# Editing a minibinder against the HTH-type transcriptional repressor YvoA

The starting design was a 67-residue, three-helix minibinder set against a mostly helical patch of the repressor YvoA.

Target sequence: MILNLDFNSDIPIYTQIKEQIIKSIATGDLKLNESLPSVRNMAEEIGVNLHTVNKSYNLLKDEGYINIDRRKGAIVNTLPLEKKMTMLKKSNLH

Starting binder: MSAREKARRRMRALTSLVDKLLAKVMAIENNPDLSEKEKKERIKRLFEEYKKKFEENGLSEEFKLIQ

The two are predicted to dock like this:
């Protein structure tokens, strides 16, 4: 998975990682039950430290976008219907 | 068909339409080749198209929640 990080931005790197993964889930580029790379592999692939990636994955988990499974790793979850409708309403308002 | 079965089919239809619409909206939002004006116009047309799809599935009230 290729993320486009902006190290010159005021937006924290862990937020950029989180938001790009959420967008990929919403577009269908990341499908339900698909595995994200391990924290270690993602960090190596995008050139950031493990702590930054781990923080992003924990936020994604806490917000319900992924589940962390000790055997299967970080697994993409379906977005709650209410969240999807809120995202749609926000897009239509603009 | 029972009321329960009818409700389940309705929820599946709603979920399917919402999933498809959201995926298309996000693809437009994320398209670097489109101006903000072009994004707004495409999203408007997409919602007009999906309003008809929601209506065809008896989901007009649910569509009001996202328009």
């Amino acid at each position: 998975m290729i993320l486009n990080l902006d190290f010159n931005s005021d937006i924290p790197i862990y937020t950029q990682i989180k938001e790009q993964i959420i967008k990929s889930i919403a577009t269908g580029d990341l499908k339900l039950n698909e595995s994200l790379p391990s924290v270690r592999n993602m960090a190596e692939e995008i050139g950031v430290n493990l702590h930054t990636v781990n923080k992003s994955y924990n936020l994604l988990k806490d917000e319900g976008y992924i589940n962390i499974d000790r055997r299967k790793g970080a697994i993409v979850n379906t977005l709650p219907l209410e969240k999807k409708m809120t995202m749609l309403k926000k897009s239509n308002l603009h | 068909m029972s009321a329960r079965e009818k409700a389940r089919r309705r929820m599946r239809a709603l979920t399917s339409l919402v999933d498809k619409l959201l995926a298309k909206v996000m693809a437009i939002e994320n398209n670097p080749d489109l101006s903000e004006k072009e994004k707004k116009e495409r999203i408007k047309r997409l919602f007009e198209e999906y309003k008809k799809k929601f209506e065809e599935n008896g989901l007009s009230e649910e569509f009001k929640l996202i328009q």

All structures and outcomes here were computed, and none was tested experimentally.

Binder helix 1 made most of the contacts. Its Leu14, Val18, Leu21, Leu22 and Val25 lay along the target's Leu81 to Leu88 stretch, while Met26 reached target Ala26 and Thr27. Binder Asp19 formed a salt bridge with target Lys84, and binder Glu29 hydrogen-bonded to target Ser91. Helices 2 and 3 added contacts around target Met85, Leu88, Asn92 and His94.

## Candidate 1: p.Asp19Glu, p.Phe47Tyr and p.Ile66Thr

Together, these edits were predicted to be damaging, and no reliable pose emerged. Glu lengthened the acid facing target Lys84, Tyr added a hydroxyl near target Leu88 and Asn92, and Thr put another where Ile had covered target Met85 and Leu88. Polarity on that greasy surface may have hurt, but the effects could not be separated.

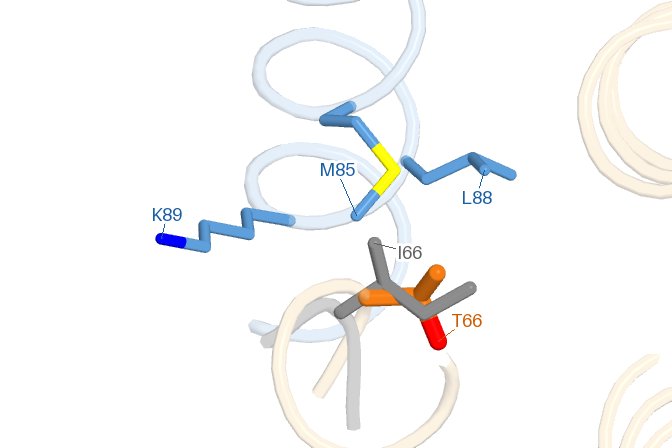
The binder's p.Ile66Thr near target Met85, Leu88 and Lys89, with the old side chain gray, the new one orange and target residues blue. Each close-up shows one of several predicted models, with close polar atoms joined by dashes; the text goes by what most predictions agree on, which may be fewer bonds.

## Candidate 2: p.Lys40His

The modelled interface was essentially unchanged by p.Lys40His. Both side chains rested against target His94 from helix 2, suggesting that this contact did not need lysine's charge. The baseline, meaning the best design so far, kept Lys.

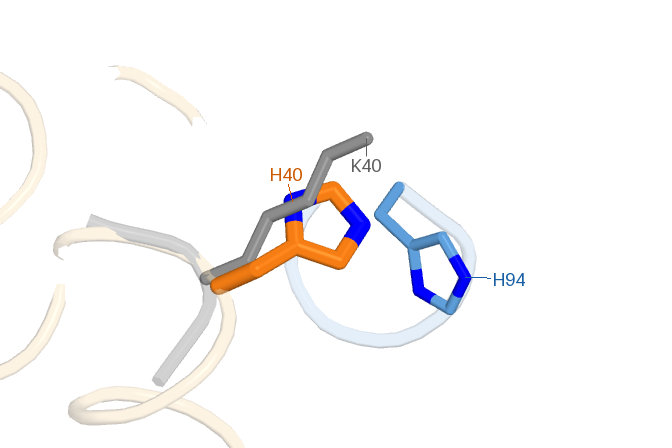
The binder's p.Lys40His beside target His94.

## Candidate 3: p.Val25Lys, p.Lys40Asp and p.Leu65Lys

With these three edits the modelled interface deteriorated, leaving the binder's placement uncertain. Val25 and Leu65 had covered target Leu88 and Met85, respectively. Charges there would plausibly be costly to bury, although the new acid at position 40 might also have contributed.

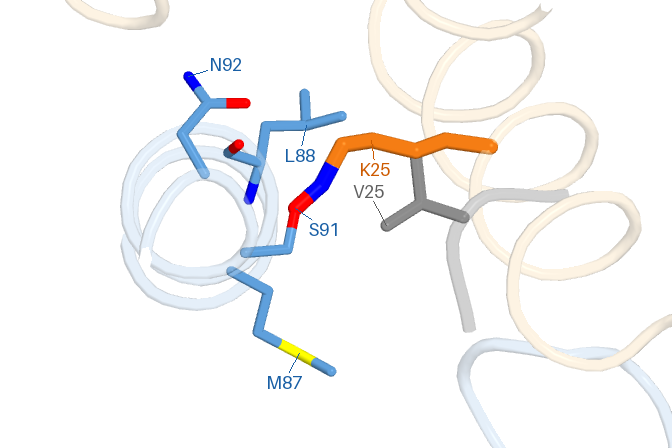
The binder's p.Val25Lys with target Met87, Leu88, Ser91 and Asn92.

## Candidate 4: p.Leu22Glu

On its own, p.Leu22Glu was predicted to be damaging. Leu22 had nestled among target Ala26, Lys84, Met87 and Leu88, and the variant had no dependable pose. This largely nonpolar site probably suited a carboxylate poorly, despite the nearby lysine.

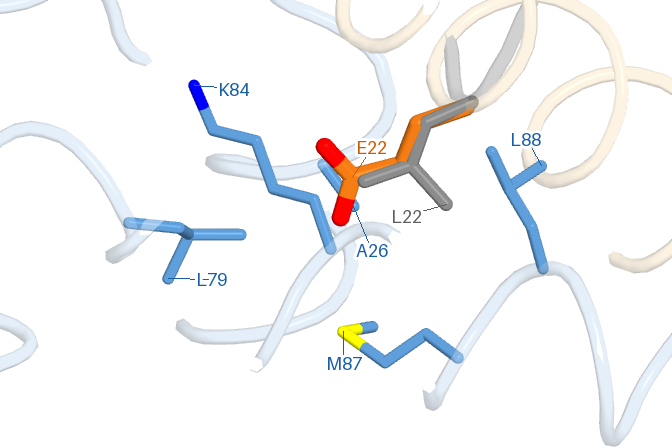
The binder's p.Leu22Glu, laid onto the earlier pose, among target Ala26, Leu79, Lys84, Met87 and Leu88.

## Candidate 5: p.Ile66Val

The edit p.Ile66Val was predicted to be tolerated. Although one carbon smaller, Val still covered target Met85 and Leu88. The backbone hydrogen bond to target Asn92 disappeared without evident cost, and the starting design remained the baseline.

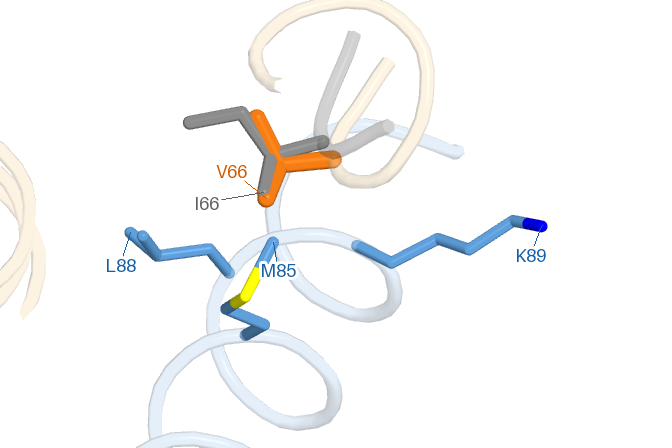
The binder's p.Ile66Val near target Met85, Leu88 and Lys89.

## Candidate 6: p.Asn30Met

The modelled interface improved greatly with p.Asn30Met, which entered the baseline. Asn30, late in helix 1, had only grazed target Lys23 and Thr27, whereas Met packed against Lys23. Binder Met26 left target Thr27 and gained Lys23 and Met87, and binder Glu29 formed a salt bridge with Lys23.

Lysine has a hydrocarbon stem and a charged tip. The gain probably came from satisfying both, with two methionines along the stem and an acid at the end.

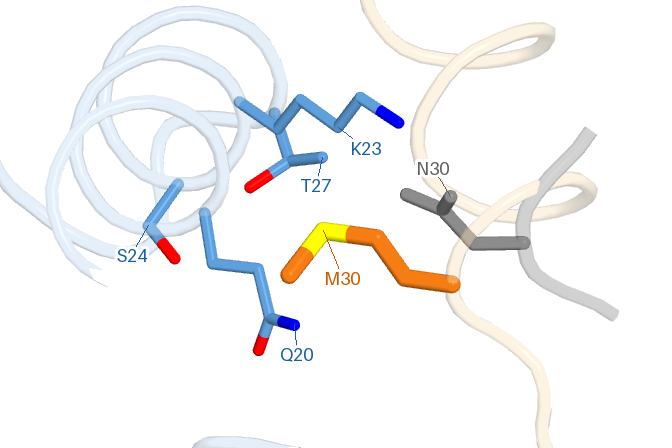
The binder's p.Asn30Met with target Gln20, Lys23, Ser24 and Thr27.

## Candidate 7: p.Glu29Tyr

A sharp deterioration of the modelled interface followed p.Glu29Tyr. Glu had paired with target Lys23 and hydrogen-bonded to target Ser91, but uncharged Tyr found no stable partner. Binder Met26 also lost Lys23, suggesting that these contacts supported one another.

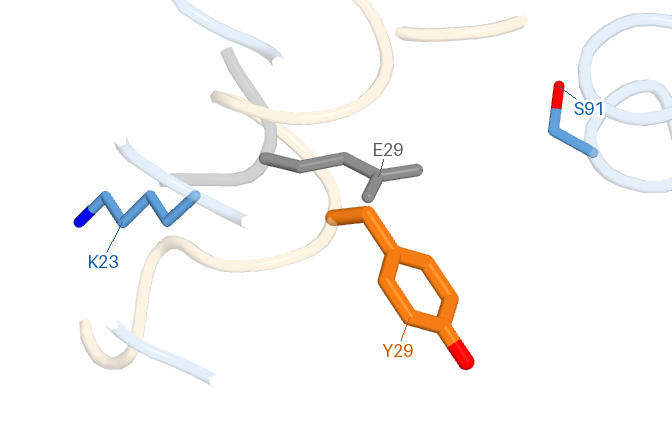
The binder's p.Glu29Tyr near target Lys23 and Ser91.

## Candidate 8: p.Ala27Gly, p.Pro32Thr and p.Glu62Ser

This combination was predicted to be tolerated but was not carried forward. Binder positions 27 and 62 skimmed target Thr27 and Met85, respectively, both before and after, while Thr32 in the loop newly brushed target Asn4. Such marginal contacts probably mattered little.

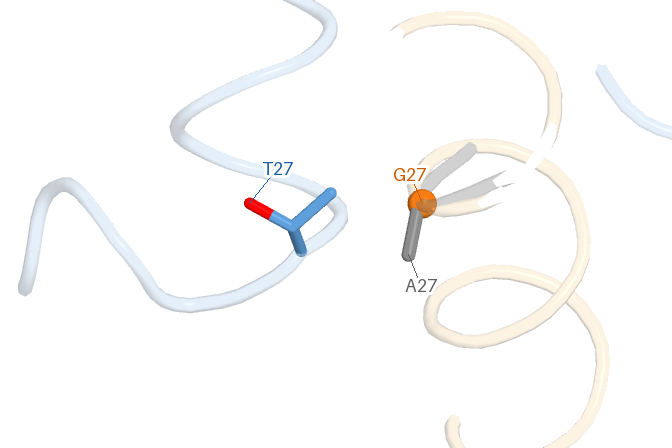
The binder's p.Ala27Gly beside target Thr27.

## Candidate 9: p.Met26Lys

The edit p.Met26Lys was predicted to be severely damaging. Met had packed between target Lys23 and Met87, while Lys made only glancing contact with target Ala26 and Met87. Binder Glu29 lost its salt bridge too. Weaker packing and a positive charge near target Lys23 were both plausible causes.

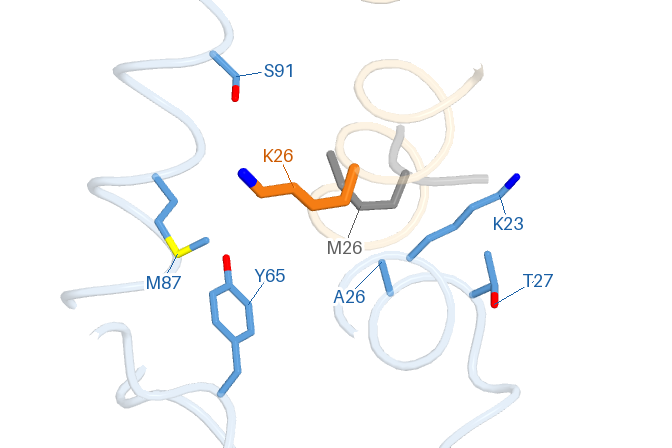
The binder's p.Met26Lys with target Lys23, Ala26, Thr27, Tyr65, Met87 and Ser91.

## Candidate 10: p.Leu22Val

With p.Leu22Val, the modelled interface deteriorated markedly. Val kept target Lys84 and Leu88 but no longer reached Ala26 or Met87, and the salt bridge from binder Glu29 to target Lys23 vanished. Taken with the Glu variant, this suggested that the site needed leucine's reach as well as its hydrophobicity.

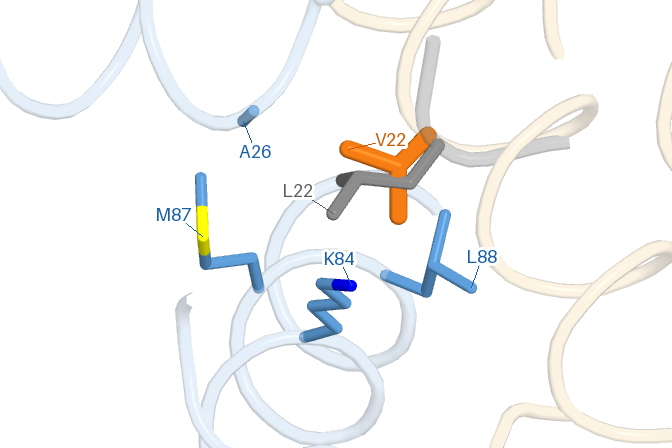
The binder's p.Leu22Val among target Ala26, Lys84, Met87 and Leu88.

## Candidate 11: p.Leu14Ile, p.Asp19Gln and p.Gln67Thr

These edits left the modelled interface about level, so the baseline stood. Gln19 replaced the salt bridge with hydrogen bonds to target Lys84 and the backbone of target Ala26, which may have compensated. Binder positions 14 and 67 stayed peripheral, brushing target Leu81 and Asn92, respectively.

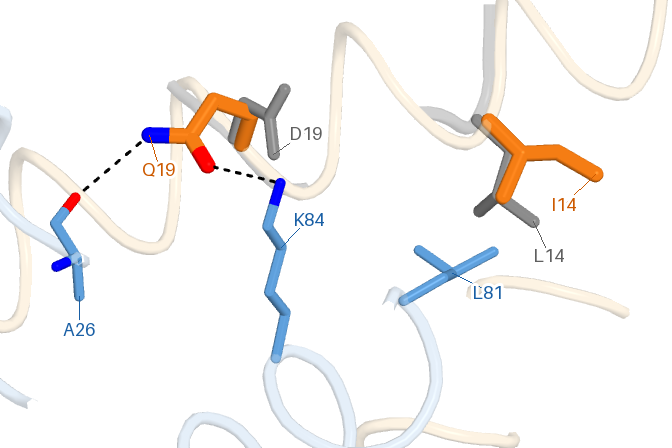
The binder's p.Asp19Gln and p.Leu14Ile with target Ala26, Leu81 and Lys84.

## Candidate 12: p.Ala23Tyr

The prediction for p.Ala23Tyr was strongly damaging. Tyr lay against target Thr27 as Ala had, but binder Met26 lost target Met87. The bulky ring may have disturbed the neighboring packing, though the contacts hardly explained so large a drop.

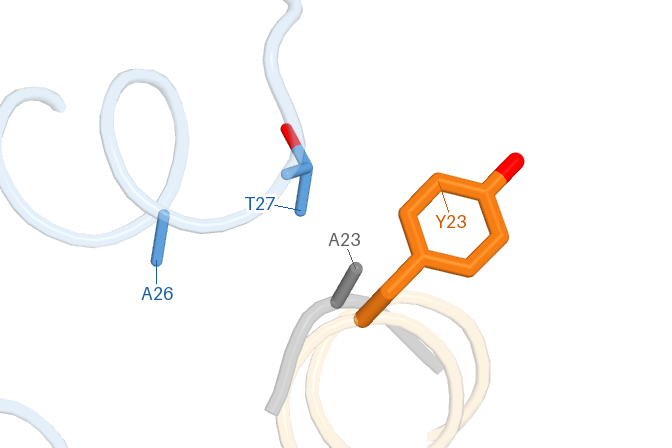
The binder's p.Ala23Tyr near target Ala26 and Thr27.

## Candidate 13: p.Phe47Asn, p.Glu62Ser and p.Ile66Val

This set was predicted to be advantageous, and all three edits joined the baseline. Phe47 had leaned on target Leu88 and Asn92, whereas Asn47 hydrogen-bonded to Asn92, amide to amide. Ser62 still only grazed target Met85. Val66 retained target Met85 and Leu88 and, this time, the backbone hydrogen bond to Asn92.

The latter two edits had appeared in neutral candidates, which hinted at a role for Asn47. It was never tried alone, however, so the credit belonged to the combination.

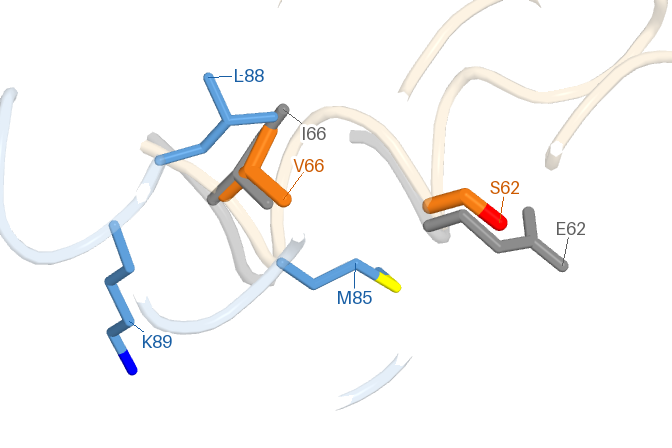
The binder's p.Ile66Val and p.Glu62Ser near target Met85, Leu88 and Lys89.

## Candidate 14: p.Leu65Ile

The modelled interface deteriorated steeply with p.Leu65Ile. Ile still contacted target Met85, but the pose shifted and binder Glu29 lost its salt bridge with target Lys23. Isoleucine branches closer to the backbone than leucine, which may have changed how helix 3 sat.

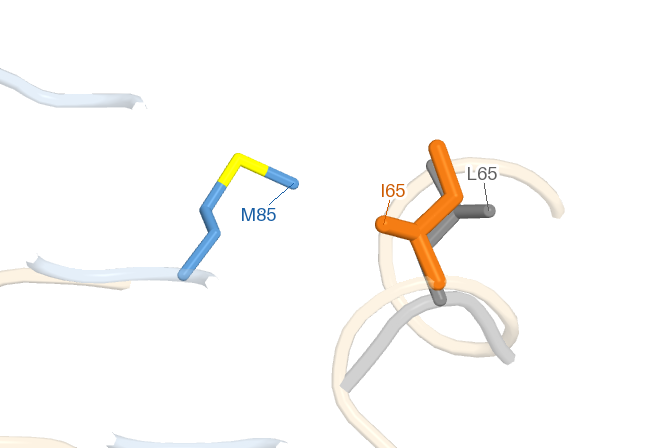
The binder's p.Leu65Ile against target Met85.

## Candidate 15: p.Asp19Thr, p.Leu21Ser and p.Leu22Trp

These helix 1 edits were predicted to be highly damaging, and no trustworthy pose was found. Thr removed the charge facing target Lys84, Ser removed hydrophobic cover from target Leu88, and Trp probably overfilled the site Leu22 had occupied. Any or all could have been responsible.

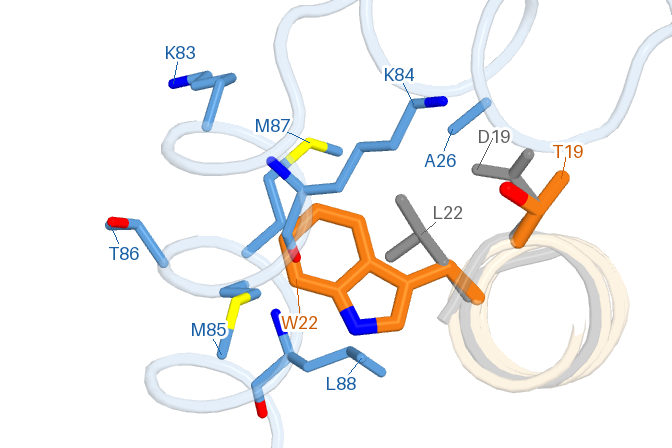
The binder's p.Leu22Trp and p.Asp19Thr, laid onto the earlier pose, with target Ala26 and Lys83 through Leu88.

## Candidate 16: p.Leu21Phe, p.Val25Ile and p.Met30Tyr

A large deterioration of the modelled interface accompanied these edits, with no convincing placement of the binder. Leu21 and Val25, both against target Leu88, grew bulkier, and a rigid ring replaced the flexible Met beside target Lys23. Crowding was plausible, but no single edit could be blamed.

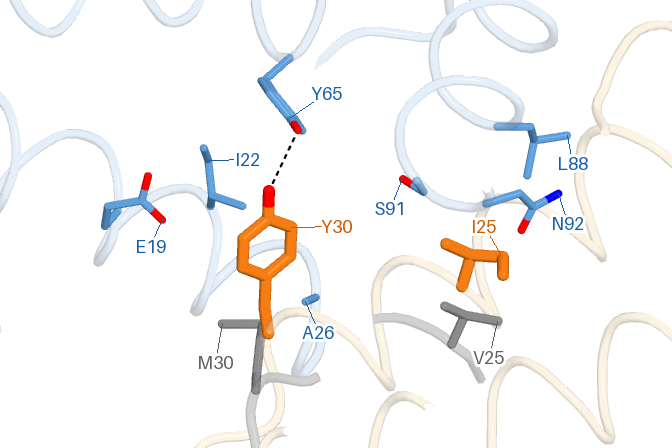
The binder's p.Met30Tyr and p.Val25Ile with target Glu19, Ile22, Ala26, Tyr65, Leu88, Ser91 and Asn92.

## The final design and what the target wants

Candidate 13 was best overall, carrying p.Asn30Met, p.Phe47Asn, p.Glu62Ser and p.Ile66Val. Its interface was confidently modelled and predicted to be far better than the starting one.

Final binder: MSAREKARRRMRALTSLVDKLLAKVMAIEMNPDLSEKEKKERIKRLNEEYKKKFEENGLSESFKLVQ

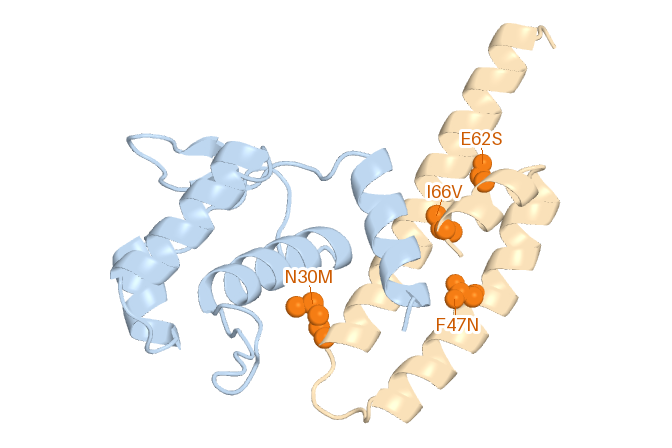
The final complex, with the target pale blue, the binder pale orange and side chains that differ from the start as orange spheres.

The predictions favored closely fitted aliphatic side chains over target Leu81, Met85, Met87 and Leu88. The binder supplied Val18, Leu21, Leu22, Val25, Leu65 and either Val or Ile at 66. Leucine's shape appeared especially important at 22 and 65.

They also favored surrounding target Lys23 with binder Met26, Met30 and Glu29, whose salt bridge disappeared in several of the worst candidates. Polar partners suited the other polar sites: Asp or Gln at binder position 19 for target Lys84, and Asn47, within its combination, for target Asn92. Binder positions 14, 27, 32, 40, 62 and 67 looked more permissive.

The predictions argued against charge at binder positions 22 and 26, a shorter side chain at 22, Ile at 65, a bulky ring at 23 and loss of the acid at 29.